Biochemist: The target is the disintegrin domain of agkistin, a zinc metalloproteinase-disintegrin from Gloydius halys.

Its sequence is: PPVCGNYYLEVGEDCDCGPPANCQNPCCDAATCRLTPGSQCAEGLCCEQCSFMKEGTVCRIARGDDLDDYCNGISAGCPRNPSHA

The starting design, a 93-residue minibinder, is: QSPIEMIVDNLVAILEEREQRGELTEDQAVLLAILRRIRDAVRSGRLDPAASIRELEAGIDYAERSPDYLRDYEVMENIGITLRILIRFLRQQ

Modelled complex:
Amino acid sequence: PPVCGNYYLEVGEDCDCGPPANCQNPCCDAATCRLTPGSQCAEGLCCEQCSFMKEGTVCRIARGDDLDDYCNGISAGCPRNPSHA
Amino acid sequence: QSPIEMIVDNLVAILEEREQRGELTEDQAVLLAILRRIRDAVRSGRLDPAASIRELEAGIDYAERSPDYLRDYEVMENIGITLRILIRFLRQQ
């Protein structure tokens, strides 16, 4: 079964900020591993102040001949842009 | 148990379980090696937070450039979230 309070996001959890005594994230209810009321996300490069960042926000800057990665406006993760689109 | 020690122990356990099942990718193996060094440093009282952050960030960057990253995307995103939490606690040292 999923382990709430181990800092690792598991199937069935919205978020995991560790044990309640150690949780520093107001977007996550540490006792239940659910998002707090009104929050869209708790962690991720495209999560800011418990809300998804706007579509098109740069979330990973290109290095070398790669391309920047952009938030999609509907998820907290930073999708990987294919190289040389 | 400190947050740093708990996170490192848990990440090592997660990656070692994947290794036992033959599911560990090359980029995950690099991260596991880094985490084992940090775990050993924590257990010996010799943790260098700045050095540990540099190793973790390098390991994350290596994984993000790996051709296997997209193949295991959900696993890598979940591990990445926990690694960034670990870095956050290391910065508070």

Where does it sit?

Structural biologist: Mostly on loops, including target residues N6 to L9, Q24, E43 and the basic R60, R63 and R80. Binder helices 1 and 4 meet the target's Y7 and Y8, while helix 3 faces R60 and R63. The structures, and every judgement that binding rises, falls or holds, are computed rather than measured.

Biochemist: Each step edits the best design so far, our baseline. What verdict would you give E77D/Q92D?

Structural biologist: Unfavourable; predicted binding goes down, so the baseline stays. Both edits shorten side chains on helix 4. Position 77 only grazes the target either way, but D92 loses the hydrogen bond to target Q24, which may be the greater cost.

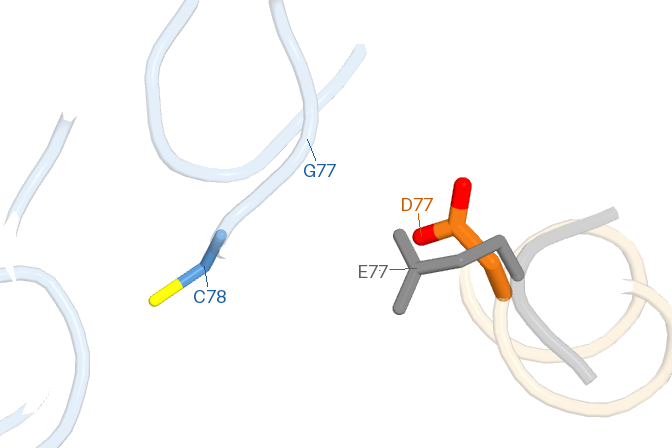
E77D is shown with the old side chain gray, the new one orange, and target G77 and C78 blue. Here and below, any dashes link polar atoms that lie close in one sampled model; the discussion ignores those that don't recur across predictions.

Biochemist: Does Q28M/S44A push affinity up or down?

Structural biologist: Neither direction, it seems from the prediction, and the edits are dropped. Both sit on helix 2, without lasting target contact before or after.

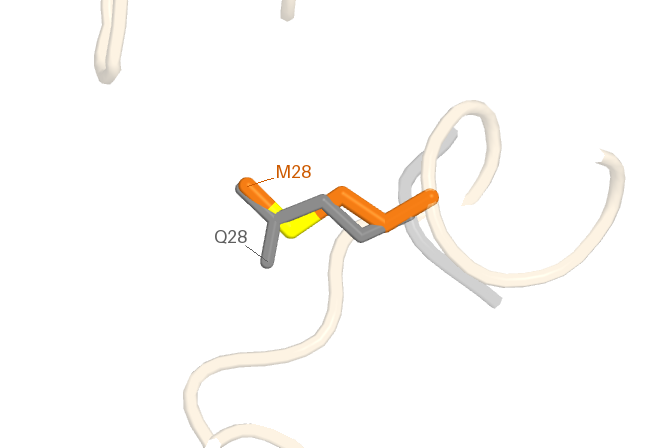
Q28M is shown, with no target residue near enough to draw.

Biochemist: Does R65Y reduce affinity?

Structural biologist: No, it raises predicted affinity greatly and enters the baseline. On helix 3, R65 puts a positive charge against target R63. Tyrosine lies against R60 and R63 and hydrogen-bonds to the target's I61 backbone. It probably relieves repulsion while offering the arginines an aromatic surface.

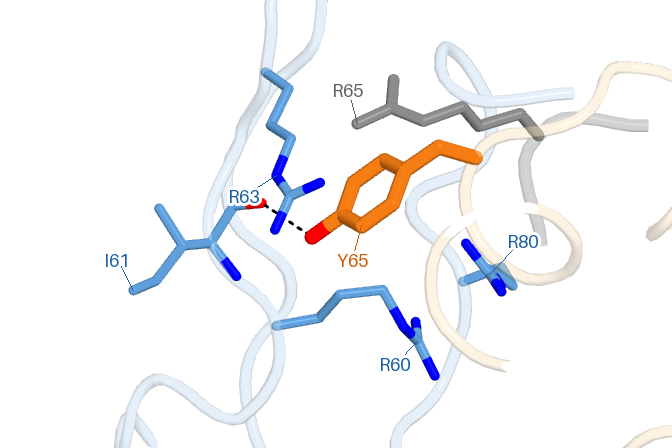
R65Y is shown with target R60, I61, R63 and R80.

Biochemist: What is your verdict on I85R?

Structural biologist: Very unfavourable; modelled binding falls sharply, so I85 stays. This helix 4 isoleucine rests against target Y7 and E43. Arginine still touches Y7, forms a salt bridge with E43 and hydrogen-bonds to the target's D16 backbone, but binder F89 loses contact with target Q24. The new polar contacts apparently cannot replace a compact hydrophobic fit.

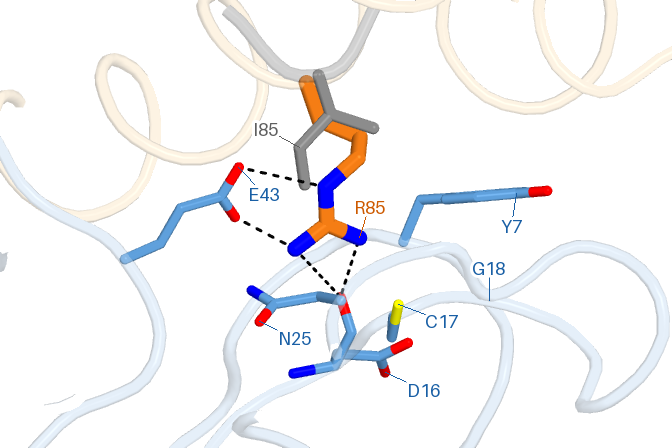
I85R is shown with target residues including Y7, D16 and E43.

Biochemist: I'd welcome your opinion on which way D61E/Q92L moves affinity.

Structural biologist: Down, by prediction, so neither is kept. On helix 3, E61 retains the charge of D61 yet loses its salt bridge to target R63, suggesting that length matters. L92 also gives up the hydrogen bond to target Q24, so either edit could be responsible.

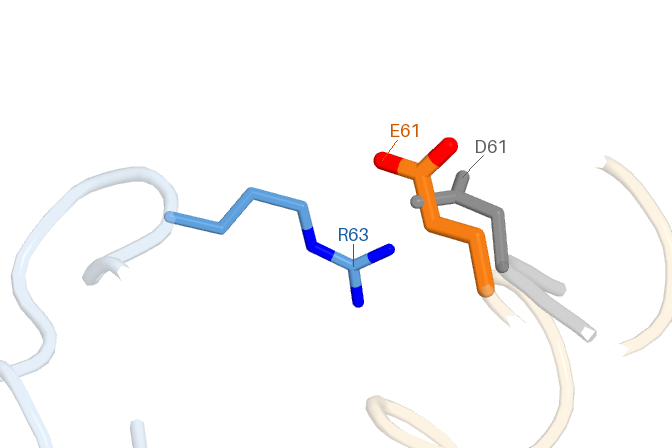
D61E is shown with target R63.

Biochemist: Does L35A/V75E/G80L weaken binding?

Structural biologist: No, it strengthens computed binding, and all three join the baseline. On helix 4, V75 only brushes target Y8, whereas E75 hydrogen-bonds to it. Binder L11 also gains contact with Y8, amid other gains and losses. Positions 35 and 80 stay off the target, though replacing glycine may steady helix 4. No single edit can take the credit.

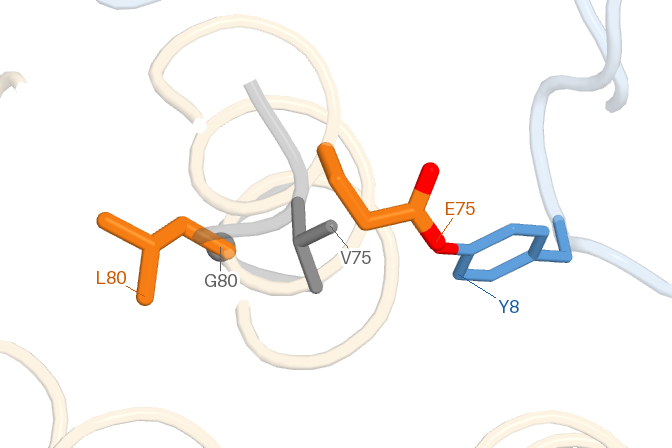
V75E and G80L are shown with target Y8.

Biochemist: How would you judge L70T/N78V?

Structural biologist: Neutral; predicted binding is about flat, and the baseline stands. Loop position 70 touches target R80 either way. On helix 4, V78 still nestles against target Y8 and L9 but lacks asparagine's hydrogen bond to the L9 backbone, so that bond may be dispensable.

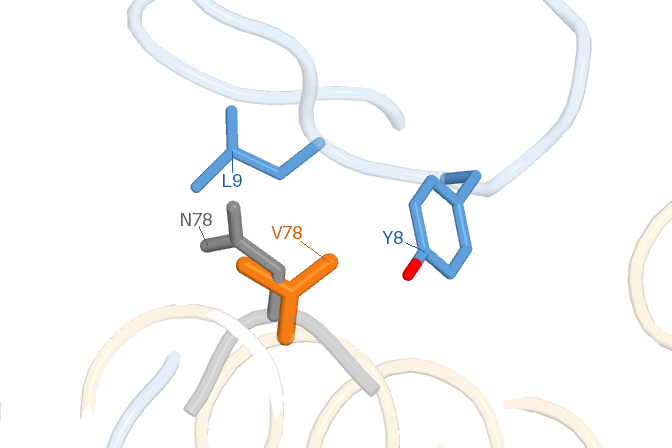
N78V is shown with target Y8 and L9.

Biochemist: Would R36L/Y73G send affinity up or down?

Structural biologist: Up, in the model, and both are carried forward. Position 36 on helix 2 makes no lasting target contact, and glycine removes a loop tyrosine that only skims target G77, C78 and P79. Binder P3 regains target N22, while some contacts with R60 and R80 disappear. The contacts don't explain this gain.

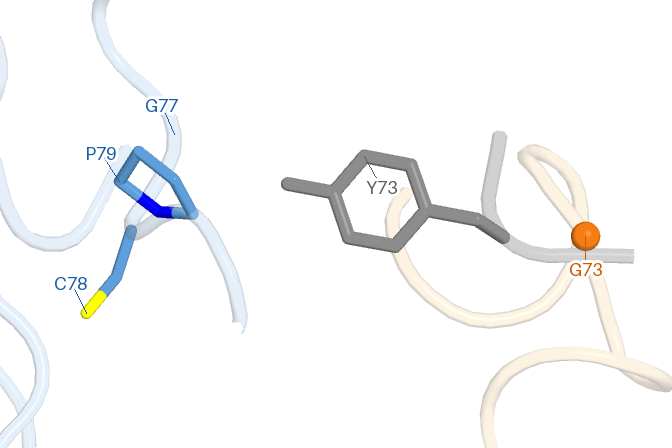
Y73G is shown with target G77, C78 and P79.

Biochemist: Does T82F/Q92D lower affinity?

Structural biologist: Yes, it lowers predicted affinity greatly, so both are discarded. On helix 4, T82 hydrogen-bonds to the target's Y7 backbone; phenylalanine trades that bond for packing against Y7 and Y8. Binder N10, L11 and E64 lose interactions too. D92 keeps its hydrogen bond to target Q24 here, which makes F82 the likelier cause.

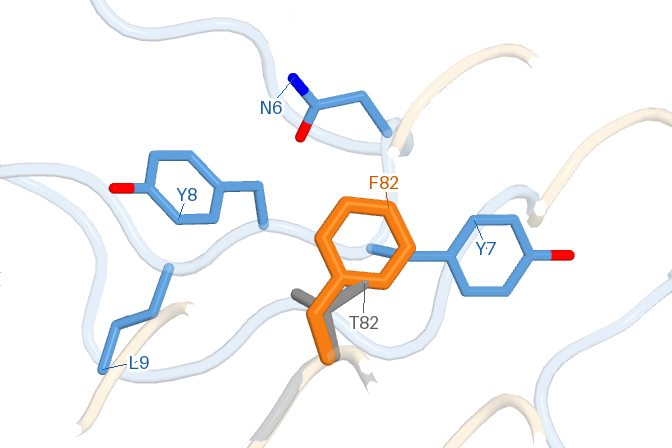
T82F is shown with target N6, Y7, Y8 and L9.

Biochemist: What verdict does L70I/N78L/Q92S get?

Structural biologist: Strongly unfavourable; expected binding drops a long way, and the baseline holds. I70 hardly reaches target R80, L78 keeps its packing but loses the bond to the target's L9 backbone, and S92 lets go of target Q24. Since valine at 78 also lacks that backbone bond, leucine's bulk or the loss at 92 may matter more.

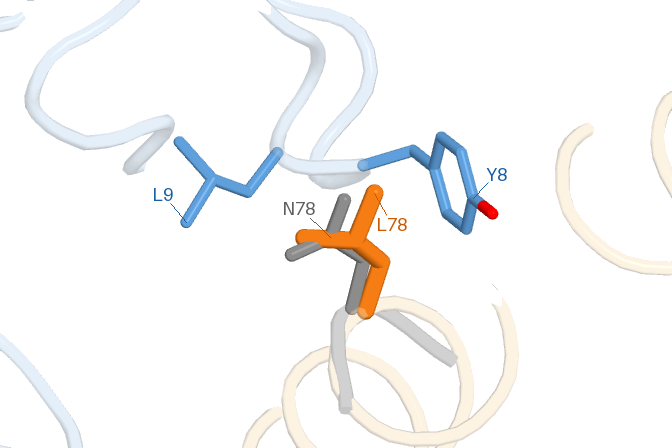
N78L is shown with target Y8 and L9.

Biochemist: In your opinion, which way does I14V/E64L/R84Y push affinity?

Structural biologist: Far down, as computed, so none is kept. V14 on helix 1 still touches target Y8, and Y84 on helix 4 still touches target L45. On helix 3, however, L64 loses glutamate's salt bridge to target R60 and its backbone hydrogen bond to target R80. Removing an acid beside these arginines is plausibly costly.

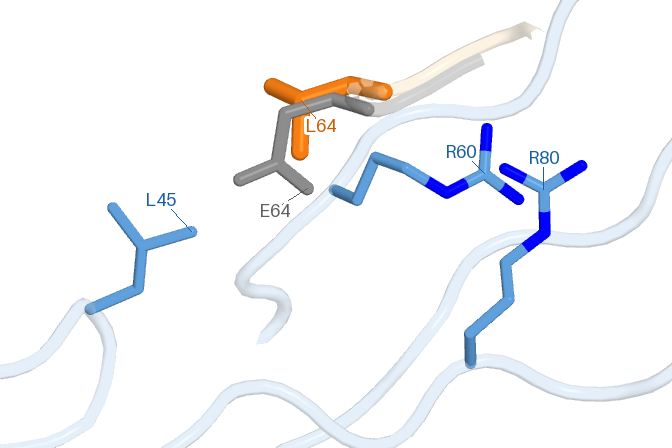
E64L is shown with target L45, R60 and R80.

Biochemist: Does D61M/P67I/F89M reduce affinity?

Structural biologist: Yes, the predicted reduction is large, and the baseline is unchanged. M61 cannot form the salt bridge to target R63, and binder E64 loses its bridge to R60. On helix 4, F89 spans target Y7 and Q24, whereas methionine reaches only Y7. Loop position 67 stays off the target, though losing proline could loosen the loop.

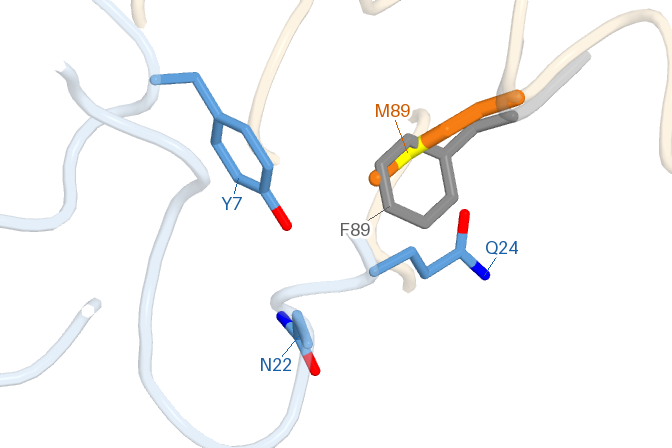
F89M is shown with target Y7, N22 and Q24.

Biochemist: And your verdict on T82L?

Structural biologist: Unfavourable; modelled binding goes down, so T82 remains. Leucine leans on target Y7 and Y8 but forfeits the Y7 backbone hydrogen bond, and binder N10, L11 and E64 again lose interactions. This lone edit suggests that added hydrophobic packing cannot replace a small, well-placed hydroxyl.

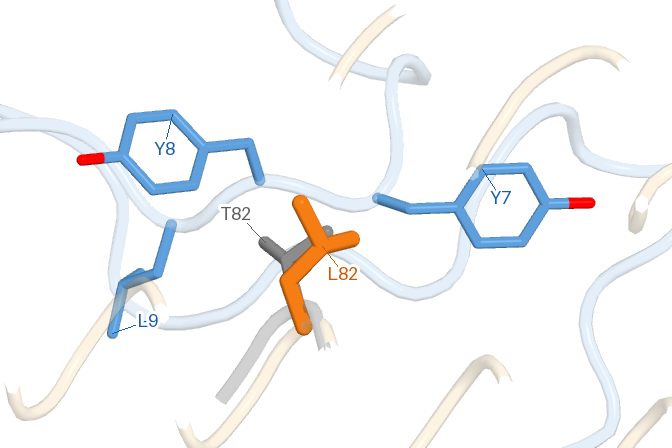
T82L is shown with target Y7, Y8 and L9.

Biochemist: Does Y65H move affinity up or down?

Structural biologist: Down, the prediction says, so tyrosine stays. Histidine preserves the contacts with target R60 and R63 and the bond to the I61 backbone, and its own backbone bonds to target R80. But it lacks the packing against I61 that Y65 has in this baseline, so the larger ring may fill the site better.

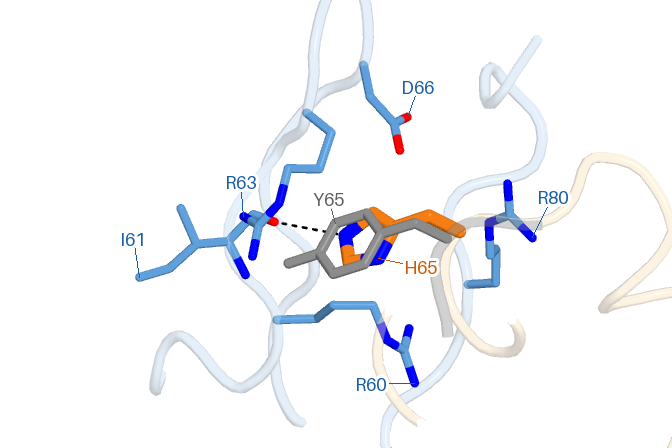
Y65H is shown with target R60, I61, R63, D66 and R80.

Biochemist: Does I14E/N78H/R84Y cost affinity?

Structural biologist: Yes, a great deal by prediction, and all are dropped. H78 touches target L9 but loses both its backbone hydrogen bond and the contact with Y8. E14 still meets target Y8, though with a charge replacing a hydrophobic group, and Y84 still meets target L45. Their effects cannot be separated.

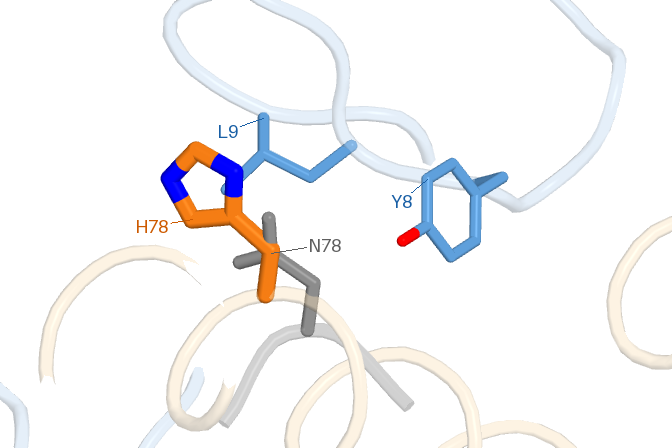
N78H is shown with target Y8 and L9.

Biochemist: What verdict would you give E64H/T82N?

Structural biologist: Very unfavourable; computed binding falls steeply, and neither is adopted. H64 touches target R60 without the salt bridge. N82 hydrogen-bonds to the target backbone at L9 instead of Y7. The binder also shifts on the target, and its N10 loses hold of N6, so polarity alone at 82 may not suffice.

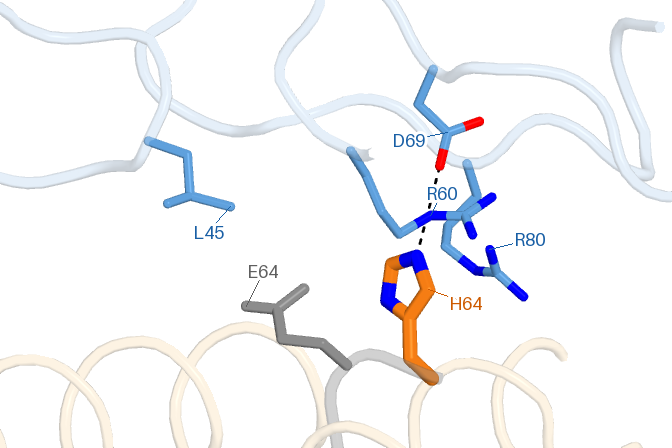
E64H is shown with target L45, R60, D69 and R80.

Biochemist: Which design comes out best overall?

Structural biologist: The one carrying L35A/R36L/R65Y/Y73G/V75E/G80L. It is predicted to bind far better than the start, with a confidently modelled interface.

Its sequence is: QSPIEMIVDNLVAILEEREQRGELTEDQAVLLAIALRIRDAVRSGRLDPAASIRELEAGIDYAEYSPDYLRDGEEMENILITLRILIRFLRQQ

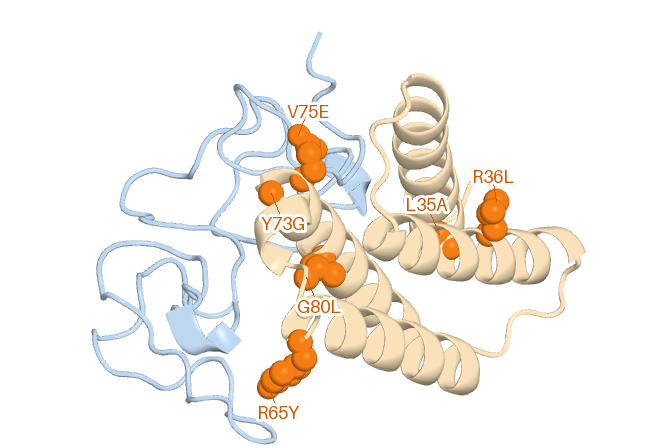
The final complex shows the target pale blue, the binder pale orange, and side chains that differ from the start as orange spheres.

Biochemist: So what does this target want from a binder?

Structural biologist: At the target's arginine patch, the predictions favor tyrosine at binder position 65, the only gain traced to a single edit, with the acids D61 and E64 pairing with target R63 and R60. Around target Y7 and Y8, they favor a small hydrogen-bonding T82 and a hydrophobic I85, supported by binder I7, L11, I14 and F89. Evidence from combined edits also points to E75 reaching target Y8, Q92 reaching target Q24, and a compact asparagine or valine at 78. Binder N10 and R88 hold target N6 and E43, but no edit tests them.

The predictions argue against arginine at 65 or 85, bulk at 82 and probably 78, and giving up the helix 3 salt bridges. They favor side chains that fit the site over ones that merely add contacts.